# A minibinder against a bacterial dehydratase

The starting design is a 75-residue minibinder that meets 3-hydroxyacyl-[acyl-carrier-protein] dehydratase from Bacillales through helix 3, helix 4 and the loop between them. Both helices lie against the target's Phe14, Trp40 and Met53, while the loop reaches its Leu77 and Leu80.

Target sequence: MDDLLSVLPHRYPFLFVDRIVEKELGVWVKGYKNLSRNEWFFMNNKDATLPGMIAVEAIAQLSAFVLENNSSSLGFLASLKGVSIENQARPGDRLDLYFEVTRQRKRMLSGRGEARVNDRLIVSVEEMIIMEPA

Starting binder: NRVSREEVRKLFEAARRDDGDEIRRLLREMGVTDPELQEQLPYFARAFASAFGDEDEEEIIDLLVAAIEPVRRLQ

Predicted complex (target, then binder):
């Protein structure tokens, strides 16, 4: 958790990445989030399933680790293209996160991403644009 | 006591316009006064307001209600 808090401004209850497991700098990054029964996004959800929007945000937070760390930078999710929700994740699952860079500019990062539980694809995003505020 | 959907809809609309002053004002009226939460919630709301289409609006509002209610208790 120490490295996450030095890079991401997010805190409970809006931090959706537990750990970075592996990356190739500037190319891709992998991490995960353990889905606790106590997560706020399960409490008023009759089906107890992870909202796809939370999975997308988790991938966006993960993307902050694909480049060399810059703690002065607060990236936000600016645009999405090709969001597909294939399956449901539930309390007790480990949500495995993947982001891969397709384009990089000074204040903009573009890439694709996935969230999986084991081999099962939960969410995929064809293009995700993360921007630094002006 | 409970966060109203109408308050959250106004917050969502302000987030869509990127109206930071209005977002902060609405959060205060909803009882979210901690400065760090005042920064995190607009970012969270804006991410969904800019990234998802109008057809998803009611789902986003549901999510924001679910997020804001426990946040008030943390203060």
């Amino acid at each position: 958790m120490d490295d996450l808090l030095s890079v991401l401004p997010h805190r409970y209850p809006f931090l959706f990445v537990d750990r970075i497991v592996e990356k190739e700098l500037g190319v891709w990054v992998k991490g995960y989030k353990n889905l606790s029964r106590n997560e706020w996004f399960f409490m008023n959800n009759k089906d107890a399933t992870l909202p796809g929007m939370i999975a997308v945000e988790a991938i966006a937070q993960l993307s902050a680790f694909v480049l060399e760390n810059n703690s002065s930078s607060l990236g936000f999710l600016a645009s999405l293209k090709g969001v597909s929700i294939e399956n449901q994740a539930r309390p007790g699952d480990r949500l495995d996160l993947y982001f891969e860079v397709t384009r990089q500019r000074k204040r903009m990062l573009s890439g694709r991403g996935e969230a999986r539980v084991n081999d099962r694809l939960i969410v995929s995003v064809e293009e995700m644009i993360i921007m630094e505020p002006a | 006591n409970r966060v109203s959907r109408e308050e959250v809809r106004k917050l969502f609309e302000a987030a869509r316009r990127d109206d930071g002053d209005e977002i902060r004002r609405l959060l205060r009226e909803m009882g979210v006064t901690d400065p760090e939460l005042q920064e995190q919630l607009p970012y969270f709301a804006r991410a969904f307001a800019s990234a998802f289409g109008d057809e998803d609006e009611e789902e986003i509002i549901d999510l924001l209600v679910a997020a804001i209610e426990p946040v008030r208790r943390l203060q």

All structures and outcomes here are computed predictions, not laboratory measurements. Each round makes substitutions in the template, the best binder so far, and is compared with it.

## Helix 4 and its neighbours

What happens with Ala67 to Gly and Ile68 to Ala? Ala67 rests on target Phe14 and Trp40; Ile68 has no lasting contact.

Predicted affinity falls, and the binder cannot be placed reliably. Glycine may loosen the helix in this template, but the two effects cannot be separated.

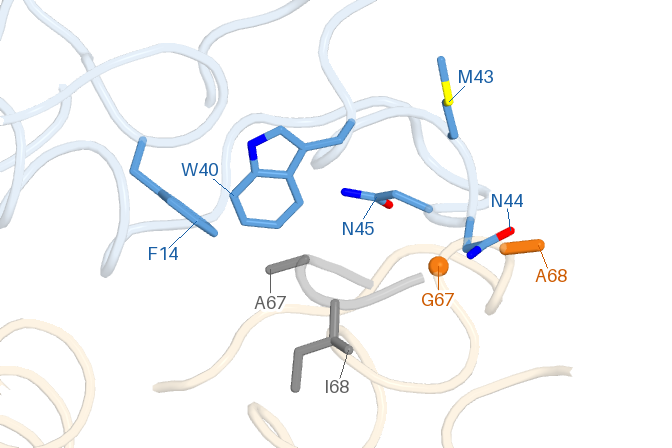
Ala67 to Gly and Ile68 to Ala, overlaid on the earlier pose near target Phe14 and Trp40, with old side chains gray, new ones orange and target residues blue. In every panel, a dashed line is a polar contact in that particular model; only those that persist from model to model count as bonds in the text.

Does Val71 to Met matter, given that the valine touches target Pro13 and Phe14?

The prediction holds level, and the template stays. Methionine trades target Phe14 for Trp40, and binder Leu74 leaves target Tyr12, so gains and losses may cancel.

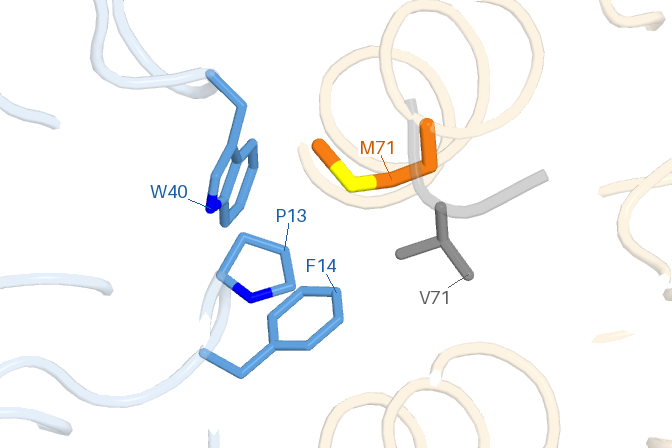
Val71 to Met beside target Pro13, Phe14 and Trp40.

What about Val71 to Phe together with Phe48 to Leu, where Phe48 lies against target Met53?

Predicted affinity is essentially unchanged. Leu48 still meets target Met53, and Phe71 makes the same trade as methionine did. Both positions seem to tolerate some hydrophobic exchange.

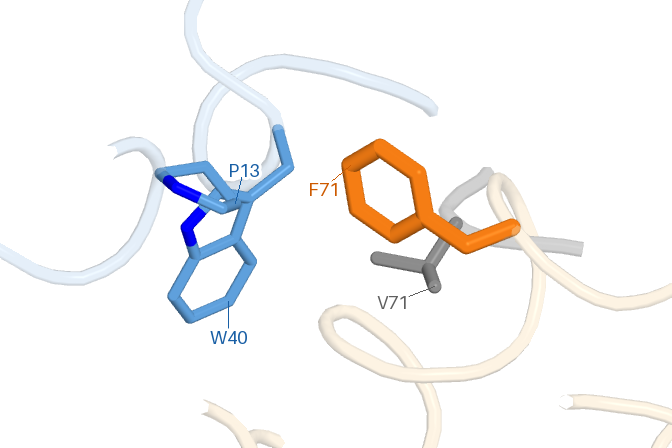
Val71 to Phe near target Pro13 and Trp40, with the old binder overlaid on the new pose.

## The loop and its flanking helices

How do Phe52 to Trp and Glu69 to Asp fare? Phe52 sits against target Met53, Val56 and Leu80; Glu69 has no regular partner.

Predicted affinity rises sharply, and this becomes the template. Trp52 keeps the same partners, binder Ala51 gains target Ala78 and Ser79, and binder Pro70 gains target Met43. The larger ring may fill the hydrophobic patch better, though Asp69, despite staying off the target, could contribute.

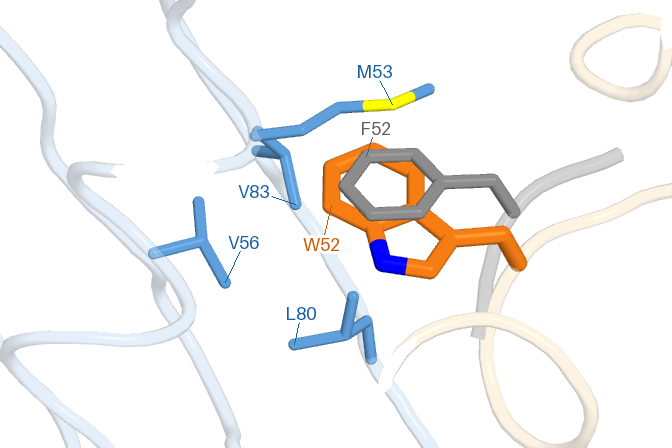
Phe52 to Trp among target Met53, Val56, Leu80 and Val83.

What follows Phe48 to Tyr and Ala66 to Arg, whose original side chains touch target Met53 and Trp40, respectively?

The variant scores far below the template. Tyr48 hydrogen-bonds to the backbone of target Met53 and reaches Glu57, while Arg66 stays on target Trp40. Binder Phe44 loses target Ile54, and binder Ala51 loses its recent gains, suggesting that either substitution may shift the fit.

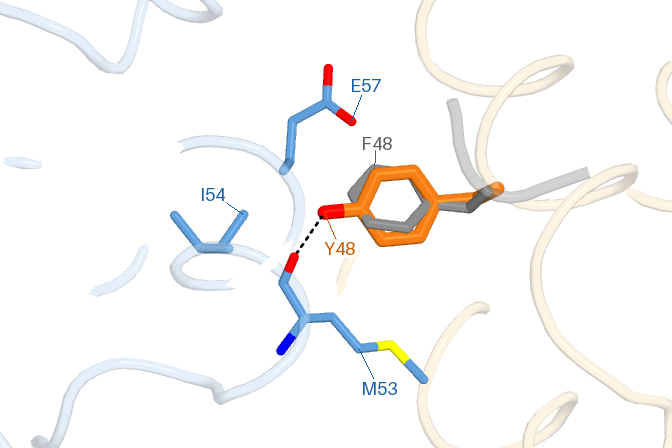
Phe48 to Tyr near target Met53, Ile54 and Glu57.

And Gln40 to Glu with Ala67 to Ser? Gln40 hydrogen-bonds to the backbone of target Pro9 and Arg11 and touches His10 and Phe14; Ala67 meets target Phe14 and Trp40.

Predicted affinity drops steeply, with no dependable pose. Glutamate lacks glutamine's hydrogen-bond-donating amide, and serine brings a hydroxyl to an aromatic surface; either could be responsible.

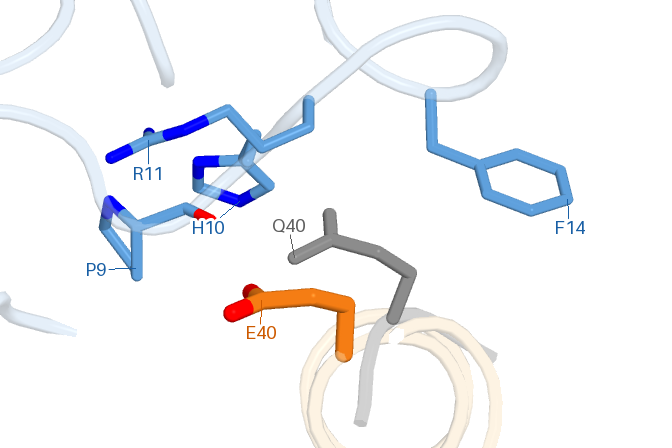
Gln40 to Glu, overlaid on the earlier pose beside target Pro9, His10, Arg11 and Phe14.

## Around target Trp40 and Met53

What does Pro70 to Tyr do, where the proline touches target Met43?

It comes out ahead in the prediction and is carried forward. Tyr70 hydrogen-bonds to target Tyr12 and lies against Tyr12, Pro13, Trp40 and Met43. Added packing may explain the gain, as may removing a proline from a helix.

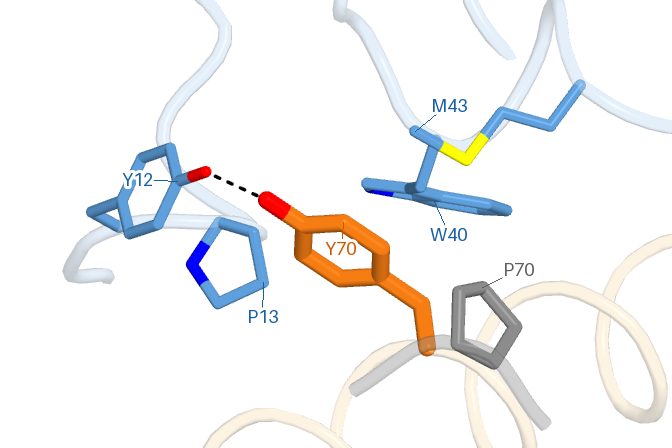
Pro70 to Tyr among target Tyr12, Pro13, Trp40 and Met43.

How does Phe48 to Leu, at target Met53, combine with Ala67 to Gln, at target Phe14 and Trp40?

The pair scores below the template. Both keep their partners, so the contacts offer no explanation. Since Leu48 was tolerated earlier, the larger, polar Gln67 is the likelier cause.

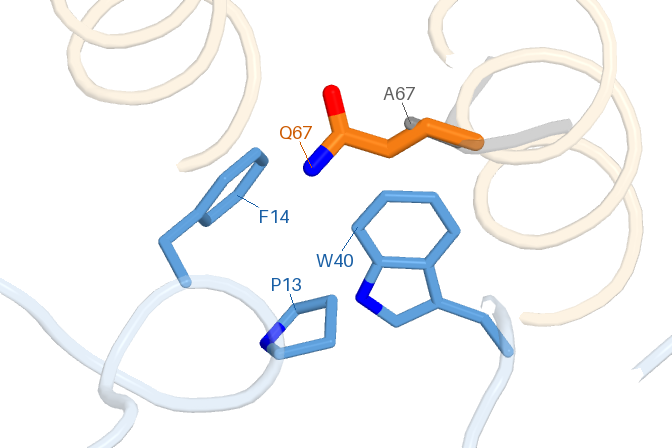
Ala67 to Gln near target Pro13, Phe14 and Trp40.

What comes of Phe48 to Tyr with Leu63 to Trp? Both original residues touch target Met53, and Leu63 also meets Pro51 and Ile54.

Predicted affinity falls a long way. Tyr48 adds target Glu57, but Trp63 misses Ile54, and binder Gln40 loses its bond to target Pro9. The added bulk may disturb how the helices sit.

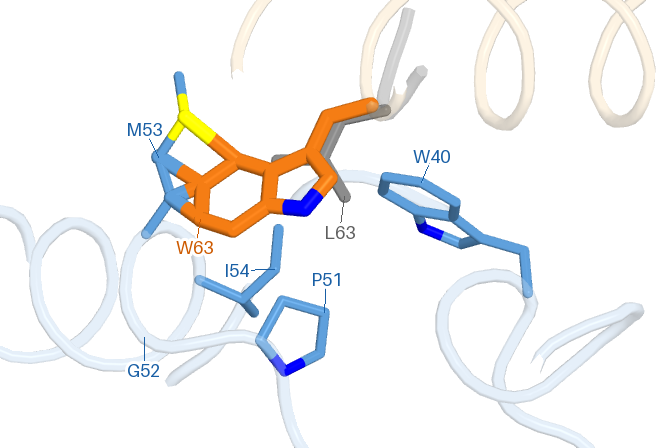
Leu63 to Trp beside target Trp40, Pro51, Met53 and Ile54.

What about Phe44 to Tyr and Phe48 to Ile? Phe44 nestles among target Phe14, Phe16, Trp40 and Ile54, with Phe48 on target Met53.

This variant comes out far behind in the prediction. Tyr44 hydrogen-bonds to the backbone of target Phe14 and touches His10 and Glu57, but leaves Phe16, Trp40 and Ile54. Ile48 has no stable contact. The new bond probably cannot repay the lost hydrophobic packing.

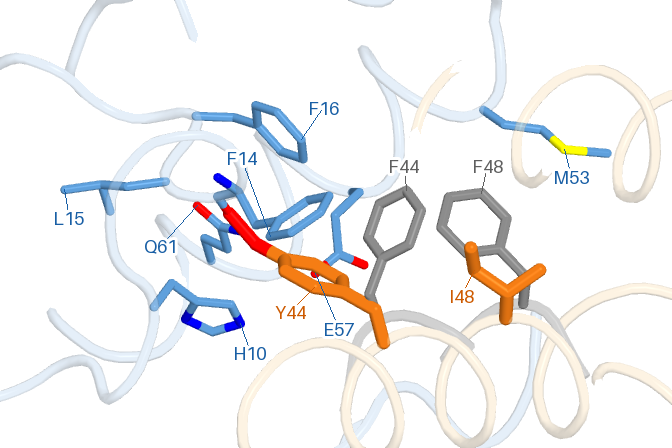
Phe44 to Tyr and Phe48 to Ile near target His10, Phe14, Phe16, Met53 and Glu57.

Where do Ala47 to Thr and Tyr70 to Ala lead? Ala47 grazes target Glu57 and Leu77, while Tyr70 spans target Tyr12, Pro13, Trp40 and Met43.

The prediction is about even, so the template stays. Thr47 rests on target Leu77, and Ala70 touches only Trp40. Threonine may compensate, or tyrosine's earlier benefit may have come largely from replacing proline.

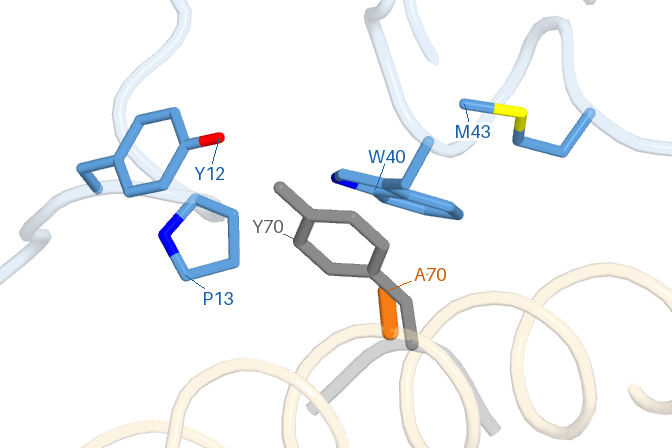
Tyr70 to Ala near target Tyr12, Pro13, Trp40 and Met43.

And Tyr70 to Thr, at that same site, with Leu37 to Tyr, where the leucine just brushes target Phe14?

Predicted affinity falls. Tyr37 meets target Pro13; Thr70 keeps Pro13 and Trp40 but loses Tyr12 and Met43. Threonine suits helices less well than alanine, though Tyr37 could equally be the cause.

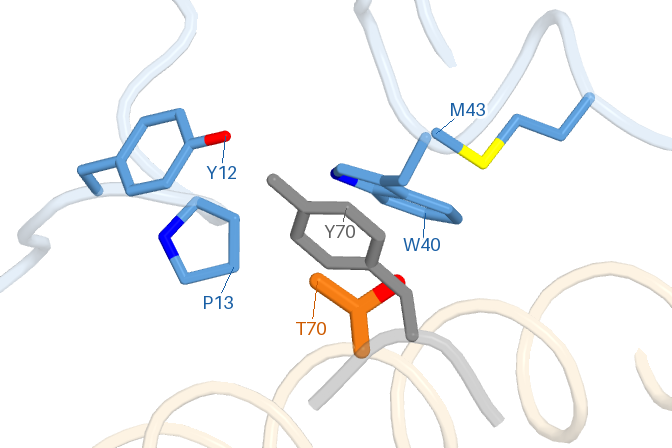
Tyr70 to Thr beside target Tyr12, Pro13, Trp40 and Met43.

How do Ala67 to Gly and Ile68 to Ala fare in the present template? Ala67 still touches target Phe14 and Trp40, and Ile68 still lacks a partner.

The variant scores above the template and replaces it. Gly67 only skims those target rings, Ala68 stays clear, and binder Tyr43 gains target Pro9. The contacts hardly explain the reversal from the first round; Trp52, Asp69 and Tyr70 may have changed what the helix can accommodate.

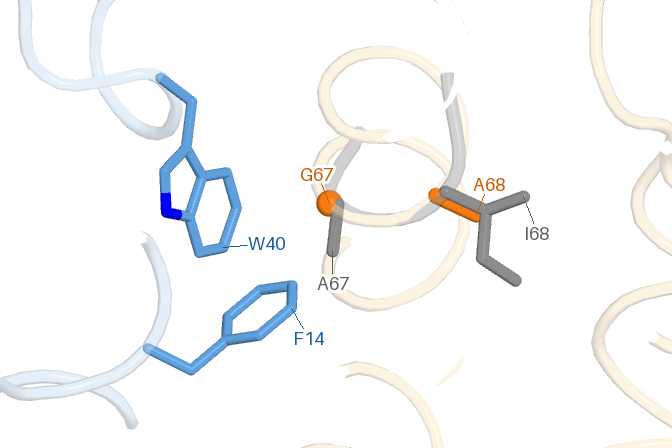
Ala67 to Gly and Ile68 to Ala near target Phe14 and Trp40.

## Helix 3 and the loop

What results from Tyr43 to Gly and Ser50 to Arg? Tyr43 touches target Pro9, and Ser50 touches target Phe76.

Predicted affinity falls heavily. Gly43 loses its contact; Arg50 keeps target Phe76, but binder Ala51 leaves target Ala78 and Ser79. Glycine may weaken helix 3, or arginine may displace the loop.

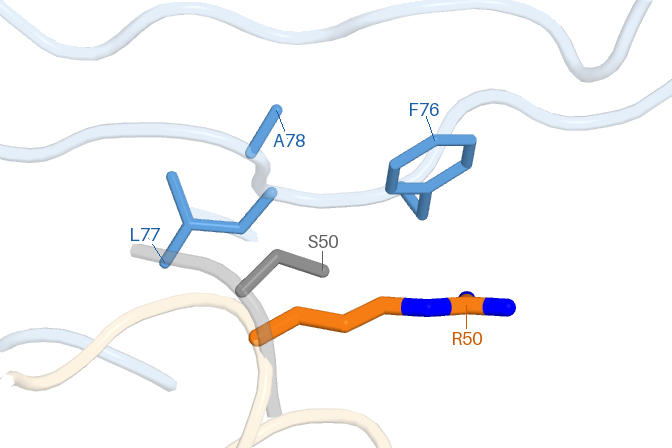
Ser50 to Arg beside target Phe76, Leu77 and Ala78.

What does Ala51 to Trp do, where alanine lies along target Leu77, Ala78, Ser79 and Leu80?

It comes out well behind in the prediction. Trp51 hydrogen-bonds to the backbone of target Leu77 and reaches Glu57, but loses Ala78 and Ser79. Binder Phe44 also leaves target Trp40 and Ile54. The bulky ring probably pushes the binder out of position.

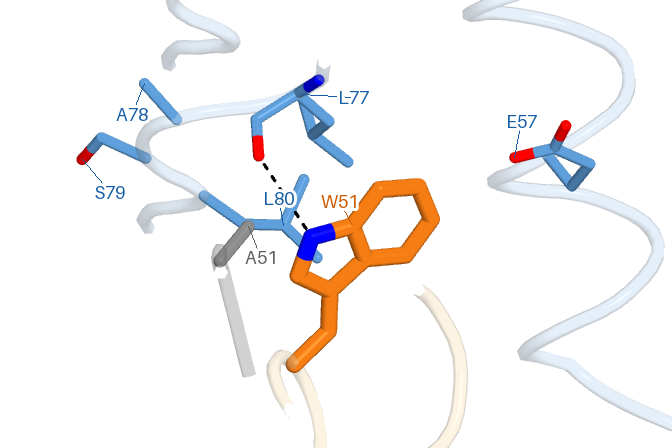
Ala51 to Trp near target Glu57 and the strand from Leu77 to Leu80.

How do Phe48 to Tyr and Ser50 to Arg combine, replacing residues that touch target Met53 and Phe76, respectively?

The pair scores far below the template. Both keep their partners, and Tyr48 bonds to the backbone of target Met53, but binder Gln40 loses its bond to target Pro9 and binder Phe44 leaves target Ile54. Every Tyr48 variant suffers a large predicted loss, which makes its hydroxyl suspect, although it never appears alone.

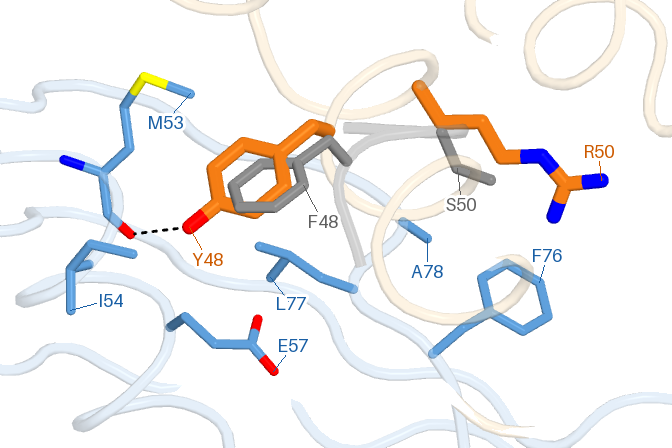
Phe48 to Tyr and Ser50 to Arg near target Met53, Glu57, Phe76 and Leu77.

## What the target wants

The best design carries Phe52 to Trp, Ala67 to Gly, Ile68 to Ala, Glu69 to Asp and Pro70 to Tyr. It scores far above the start, with a confidently predicted interface.

Final binder: NRVSREEVRKLFEAARRDDGDEIRRLLREMGVTDPELQEQLPYFARAFASAWGDEDEEEIIDLLVAGADYVRRLQ

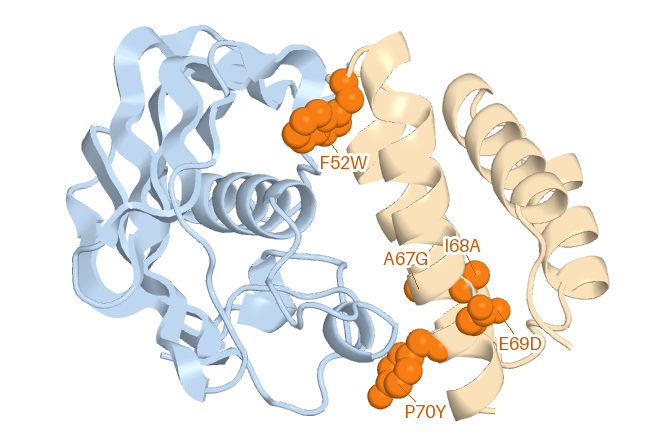
The final complex, with the target pale blue, the binder pale orange and changed side chains as orange spheres.

The predictions favor a hydrophobic centre, with binder Phe44 among target Phe14, Phe16, Trp40 and Ile54, and binder Phe48 and Leu63 on target Met53. Binder Gln40 supplies an amide for the target backbone. In the loop, they favor a small Ala51 along the target strand and a large Trp52 against target Met53, Val56 and Leu80. On helix 4, tyrosine beats proline at 70, position 71 accepts several hydrophobic residues, and 67 appears best kept small, with glycine favored only alongside Ala68 in the later template.

The clearest thing to avoid is bulk at 51. Paired substitutions also caution against tyrosine at 44 or 48, arginine at 50, tryptophan at 63, glutamate at 40 and polar side chains at 67. In these predictions, a new hydrogen bond does not make up for disturbed hydrophobic packing.